# Side-chain changes in a minibinder against peptide deformylase

The target was peptide deformylase from an unclassified member of Candidatus Omnitrophota.

Target sequence: MALLKVLEYPNPILTKKASLVSKNELKSLRFVQDMIDTMYHEDGVGLAAPQVAISKRIIVVSPDAQRGKERIYINPEIVESSKEEEIAVEGCLSLPGISCEVRRAKKIKLRSWDLNGAELAEEFENFSARVVQHEIDHLNGILLIDRVDFNRRQALLGSYRRL

Starting binder sequence: MLREDMEIMEFFIKRKFRKAERRKKNAKDPEELRKAEAFLELLKIYQKKLDEFKERYEKVGDDDPELERDFNKYMNELHRAVKAVAGEPLWRM

This is the structural model for those sequences.
Amino acid sequence: MALLKVLEYPNPILTKKASLVSKNELKSLRFVQDMIDTMYHEDGVGLAAPQVAISKRIIVVSPDAQRGKERIYINPEIVESSKEEEIAVEGCLSLPGISCEVRRAKKIKLRSWDLNGAELAEEFENFSARVVQHEIDHLNGILLIDRVDFNRRQALLGSYRRL
Amino acid sequence: MLREDMEIMEFFIKRKFRKAERRKKNAKDPEELRKAEAFLELLKIYQKKLDEFKERYEKVGDDDPELERDFNKYMNELHRAVKAVAGEPLWRM
């Protein structure tokens, strides 16, 4: 088992926009299994490659936390978001000790590649949609603290620095 | 689907229950033991509430906005309570 180091805010990699995976790179994605193992070891339901210092547009998700049913999305893009939204508490492996309520679309439509470069189109709703949106934010250098208003953000960061 | 969300929450509760039992078994002093026992009691309370939500769901199904709203509130309360008692979130991304 090759566990990867999960980067923590304010590491600058977490705030950068990740690069697309090219077709040539698909044969070099063995680290995705290490991402999956890292996600489960940390009791996570999602992990984005930038969180483990790989600035590529790759996410792994396991909303029901069931090993063997994790899903891998390469170059994922949300192509539709519902106008309906939900507010729920989120936490992030890269922001230990922080959790807060975040507004997300209730339903999304996702386009991506699988590990072989075949195109996927999927719909998500509720918790699964929340997980996917969270991980895609990481690909765009967005953390959950960037999804709350300024006063809430400053309060969260204040307590984070004291941890 | 609301049923799926309930199954996901139950999985998280059971996972945290196993972790809390390990902490109780491995506690080196009375403070560690007390914290593990408090966490177990919290998890038992929330599992009972989840069972009640499952019973409501079996009666009314997915098309009850009141059930959906109440369950969303339950999920947020559970997450906050687990963080407060255990110092760690119920789930992370």

All structures and binding outcomes described here were computed by a predictive model, and none was measured.

## The binder's helices and C-terminal tail

For the first variant, which combined E68->D and N76->D in the binder's third helix, the model expected binding to fall. E68 had formed a salt bridge with target K106 while lying near the like-charged target E86. N76 had rested against target A88 and V89 and hydrogen-bonded to the V89 backbone. The variant could not be placed reliably, so its contacts were unknown. Aspartate lacks asparagine's side-chain hydrogen-bond donor, a possible cause, but the two mutations were not separated. The starting design remained the incumbent, the best design so far.

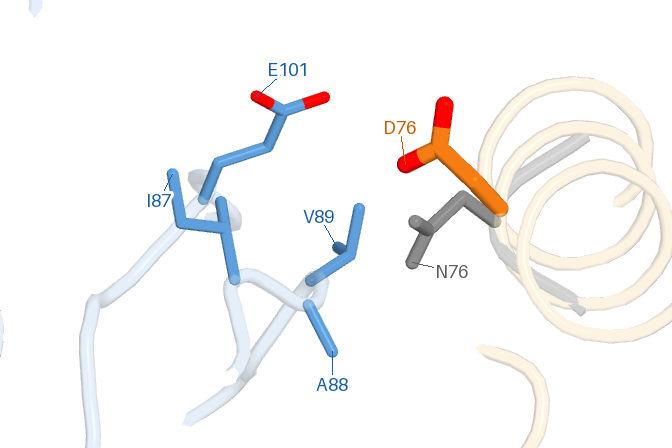
N76->D, overlaid on the earlier design's pose near target I87, A88, V89 and E101, with the old side chain in gray, the new one in orange and target residues in blue. Only one of the repeated predictions is pictured each time, with dashes for its possible hydrogen bonds; the text follows the consensus of the predictions, so the two can differ.

E4->D with K19->R, both in the first helix, left the predicted complex about as stable as before and was not adopted. Binder E4 had only grazed target S128, and D4 found no lasting partner. R19 kept the lysine's salt bridge to target D43, which suggested that either positive side chain could serve there.

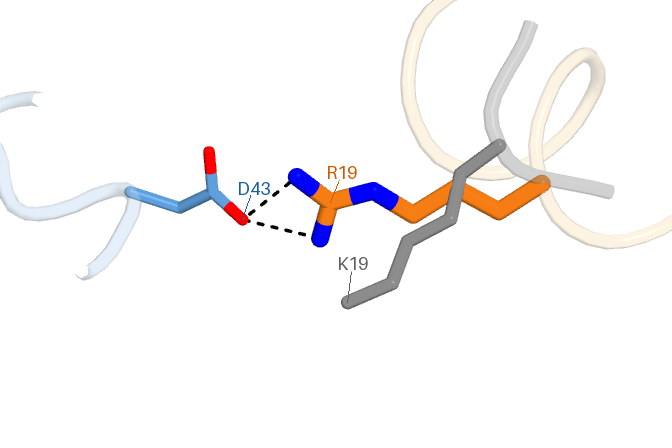
K19->R beside target D43.

Following N72->R, the binder was predicted to bind about as strongly as before. The asparagine's hydrogen bond to target E86 became a salt bridge with added packing, but the arginine also approached the positive target K106. Attraction and repulsion may have cancelled, and N72 was retained.

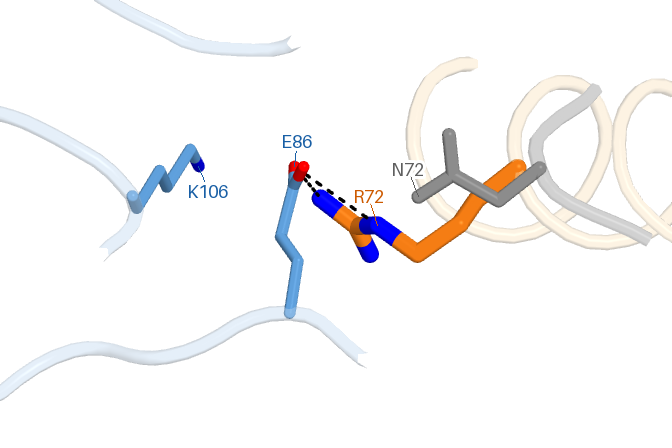
N72->R with target E86 and K106.

In predicted binding, the variant carrying F11->Y, N72->G and R92->P was impaired, and it was discarded. Binder F11 had lain against target D64 and A65, and N72 had bonded to target E86. In the tail, R92 had hydrogen-bonded to the target's E42 backbone, paired backbone to backbone with its V45 and touched its L93. No dependable placement emerged for the variant. Proline cannot donate a backbone hydrogen bond and glycine tends to weaken helices, but no single mutation could be blamed.

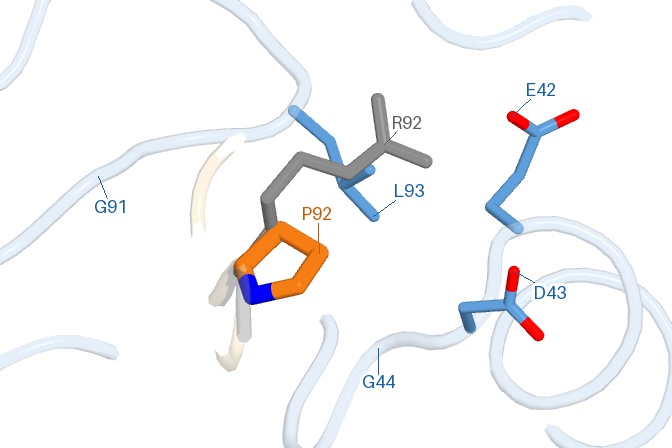
R92->P among target E42, D43, G44, G91 and L93.

For F12->I, R15->V and R92->K together, the model expected binding to hold, and the incumbent stood. Binder I12 still touched target F127 but lost the phenylalanine's contact with target V45. V15 gave up a salt bridge to target D43 and a hydrogen bond to the target A65 backbone. K92 preserved the arginine's contacts and also leaned on target D43. New contacts from binder P89 to target G91, and from binder M93 to target V45 and Q51, may have offset the losses.

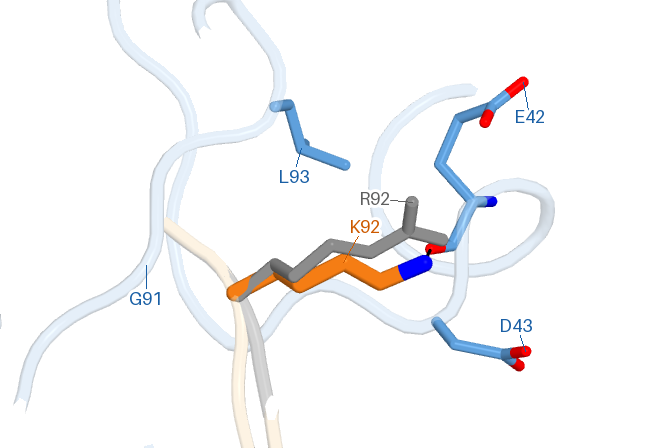
R92->K near target E42, D43, G91 and L93.

The outcome of M93->W was a complex of roughly unchanged predicted stability, so methionine stayed. This terminal binder residue had nestled among target E90, R130, V131 and H134. Tryptophan kept those neighbours and also reached target V45, G46 and F127. However, the tail lost its backbone pairings with target L93 and V45, so the larger side chain seemed to gain packing at the expense of hydrogen bonds.

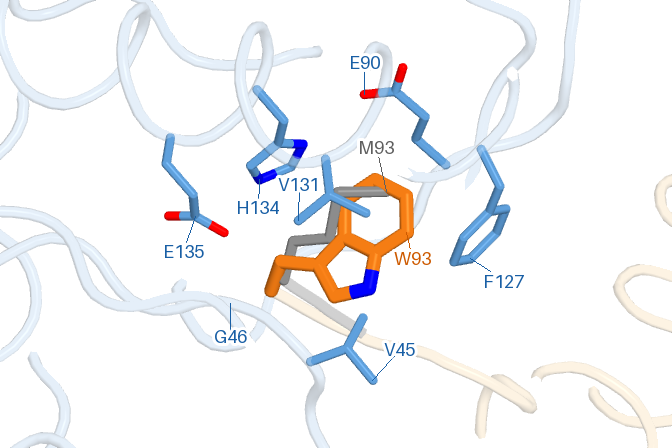
M93->W surrounded by target V45, G46, E90, F127, V131, H134 and E135.

Following E4->K and K83->N, modelled binding was about as strong as before, and neither mutation was kept. Binder K4 formed a salt bridge with target D64, while position 83 exchanged a hydrogen bond to the target G97 backbone for one to target S99. The added ion pair brought no net benefit in this combination.

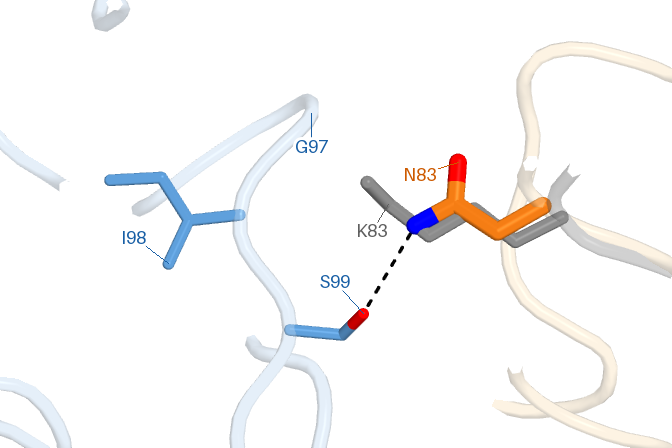
K83->N beside target G97, I98 and S99.

## Helix contacts with the target's loops and strands

The F11->N variant showed improved predicted binding and became the incumbent. Binder F11 had pressed against target D64 and A65, whereas N11 only brushed target D64 and Q66. Since the interface shrank, the contacts offered no direct explanation. A small polar residue may simply have suited this largely polar loop better than an aromatic ring.

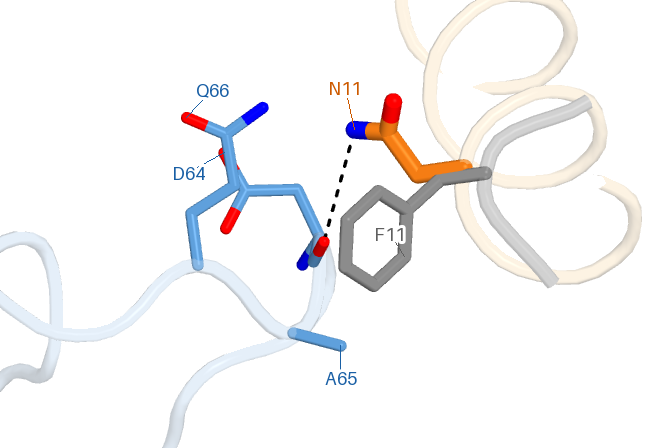
F11->N facing target D64, A65 and Q66.

For R15->V with N76->T, the model expected little change in binding, and the pair was set aside. Binder V15 loosened the arginine's contact with target A65, T76 lost the hydrogen bond to the target V89 backbone, and binder R80 lost its salt bridge to target E101. Fresh packing, including binder N11 on target Q66 and binder K19 on target D43, may have compensated. The bond from position 76 thus appeared dispensable in this setting.

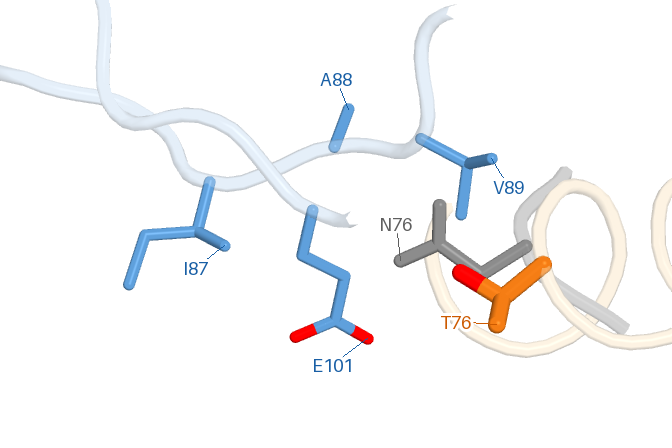
N76->T near target I87, A88, V89 and E101.

On its own, R92->K left the predicted stability of the complex essentially unchanged and was not taken up. The lysine again reproduced the arginine's contacts with target E42, V45 and L93 and added one with target D43. Either long, positive side chain appeared to fit beside these acidic residues.

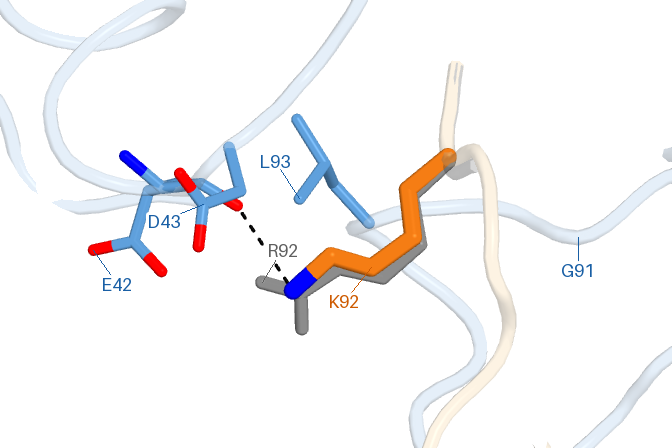
R92->K with target E42, D43, G91 and L93.

Following E68->S and E77->D, the binder was predicted to bind more strongly, and this variant became the incumbent. Serine gave up the salt bridge to target K106 but also removed a negative charge from beside target E86, leaving only faint contact with both. Binder position 77 had no persistent target partner in either form. Relief of repulsion was a plausible cause, although the mutations were not tested separately.

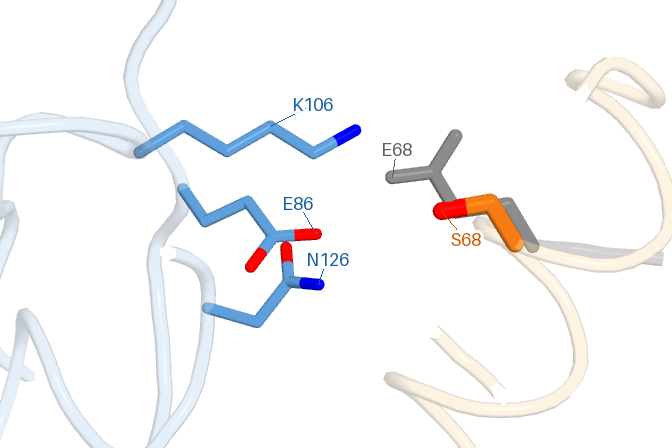
E68->S near target E86, K106 and N126.

Predicted binding of the D5->W variant was severely impaired, and it was rejected. Binder D5, early in the first helix, had rested on target N126, whereas the tryptophan lay against target F127. Because F127 already served other binder residues, the bulky ring may have crowded a shared surface. Loss of the aspartate's fit with N126 could also have contributed.

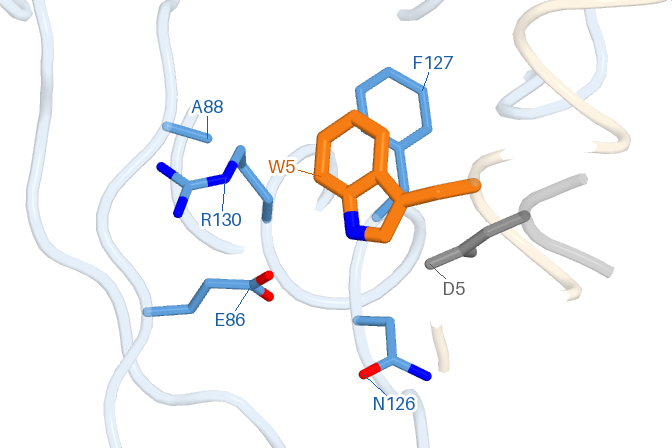
D5->W with target E86, A88, N126, F127 and R130.

For R15->T, S68->Y and N76->M combined, the model expected binding to fall, so the incumbent was kept. Binder T15 lost the arginine's hydrogen bonds to the backbone of target D64 and A65. M76 still touched target A88 and V89 but no longer bonded to the V89 backbone, and binder N72 lost its bond to the target I87 backbone. Y68 gained packing on target K106 and a hydrogen bond to target N126. The combined losses may have outweighed the gains, although valine at 15 and threonine at 76 had been tolerated.

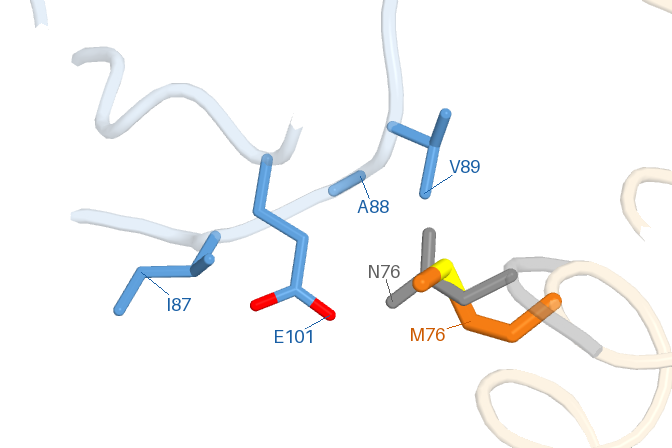
N76->M beside target I87, A88, V89 and E101.

## The target's V89 and S99 patch and the binder's ends

The outcome of H79->Y was a large predicted stabilization of the complex, making this variant the incumbent. The histidine, in the binder's third helix, had touched target V89 and hydrogen-bonded to target S99. Tyrosine packed against both. Its larger ring probably covered this patch more completely, while its hydroxyl remained compatible with the serine.

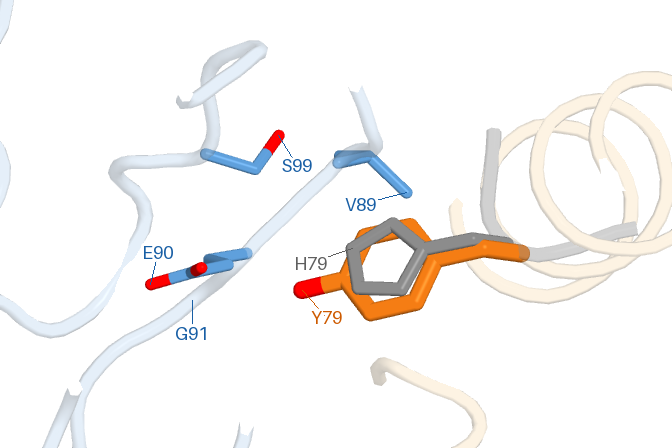
H79->Y over target V89, E90, G91 and S99.

Following M1->S, predicted binding stayed at about the same strength, and M1 was retained. Both residues hydrogen-bonded to target E125 through the binder's backbone, which probably explained why the side chain mattered little.

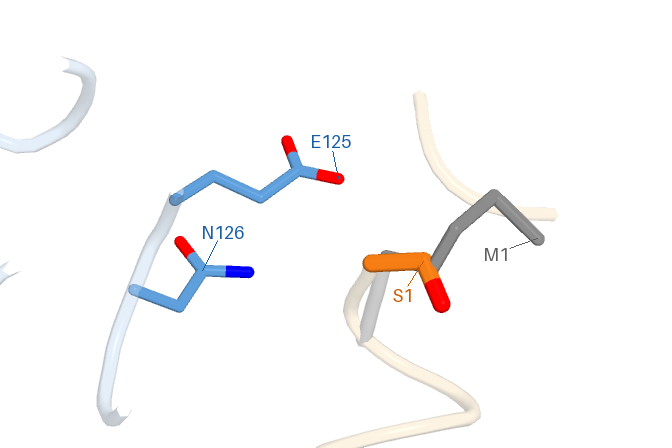
M1->S next to target E125 and N126.

The variant with D63->K, R80->W and R92->K was improved in predicted binding and replaced the incumbent. Binder position 63, in a loop, made no stable target contact before or after, and K92 behaved as it had previously. W80 traded the arginine's salt bridge to target E101 for packing on target V89 and S99. Alongside it, binder Y79 gained a hydrogen bond to target S99, and binder W91 packed on target V89 and bonded to its backbone. As R92->K alone had been neutral, this aromatic cluster was the likeliest explanation, though W80 was never isolated.

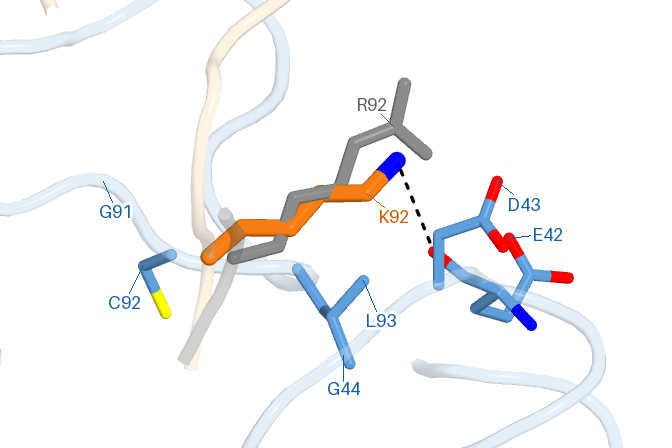
R92->K among target E42, D43, G44, G91, C92 and L93.

For Y79->R, the model expected binding to fall sharply, and tyrosine stayed. The arginine still touched target V89 but lost both packing and hydrogen bonding with target S99, and binder W91 lost its hold on target V89. A flexible, charged side chain apparently could not support the cluster as the ring had.

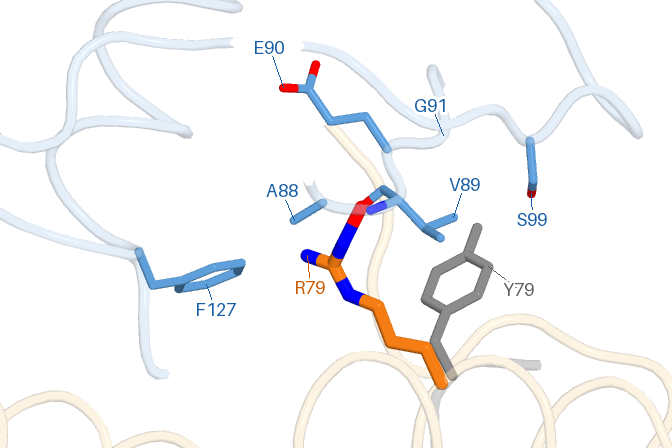
Y79->R with target A88, V89, E90, G91, S99 and F127.

F12->I with P89->K left the complex about equally stable in the model and was not carried forward. Binder I12 kept contact with target D64 but withdrew from target V45 and F127. In the tail, where proline had lacked a consistent partner, K89 touched target G91 and hydrogen-bonded to the backbone of target C92, L95 and I98. Binder K83 meanwhile lost its bonds to target G97 and S99, so gains and losses may have balanced.

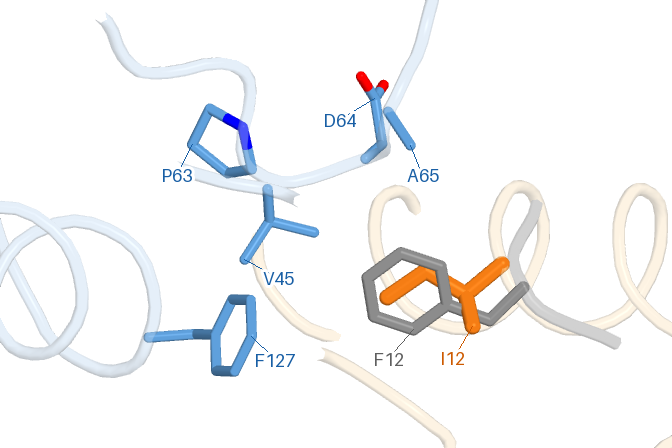
F12->I near target V45, P63, D64, A65 and F127.

## What the predictions favored

The best design carried F11->N, D63->K, E68->S, E77->D, H79->Y, R80->W and R92->K. Its interface was modelled with confidence, and its predicted binding was far better than that of the starting design.

Best binder sequence: MLREDMEIMENFIKRKFRKAERRKKNAKDPEELRKAEAFLELLKIYQKKLDEFKERYEKVGDKDPELSRDFNKYMNDLYWAVKAVAGEPLWKM

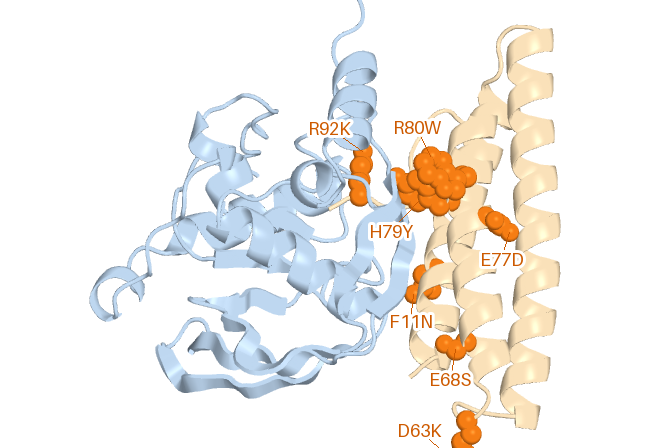
The whole final complex, with the target in pale blue, the binder in pale orange and side chains that differ from the start as orange spheres.

The predictions most clearly favored aromatic coverage of target V89 and S99. Tyrosine at binder position 79 outperformed both histidine and arginine, with W80 and W91 packing alongside it. Nearby, binder N72 and N76 hydrogen-bonded to the backbone of the target's strand at I87 and V89, and binder K83 bonded to target G97 and S99. A small neutral residue at binder position 68 appeared to suit the opposing charges of target E86 and K106, although that evidence came from combined mutations.

In the tail, the predictions accepted lysine or arginine at 92 and methionine or tryptophan at 93, with the retained K92 and M93 pairing their backbone with target V45, G91 and L93. In the first helix, I8 and F12 covered target F127 and the loop around target D64, though isoleucine at 12 was tolerated in combinations. Asparagine was preferred to phenylalanine at 11, and aspartate to tryptophan at 5.

The clearest mutations to avoid were tryptophan at binder position 5 and arginine at 79. Aspartates at 68 and 76, and proline at 92, were suspect but appeared only in combined variants. Added salt bridges at 4 and 72 brought no predicted gain.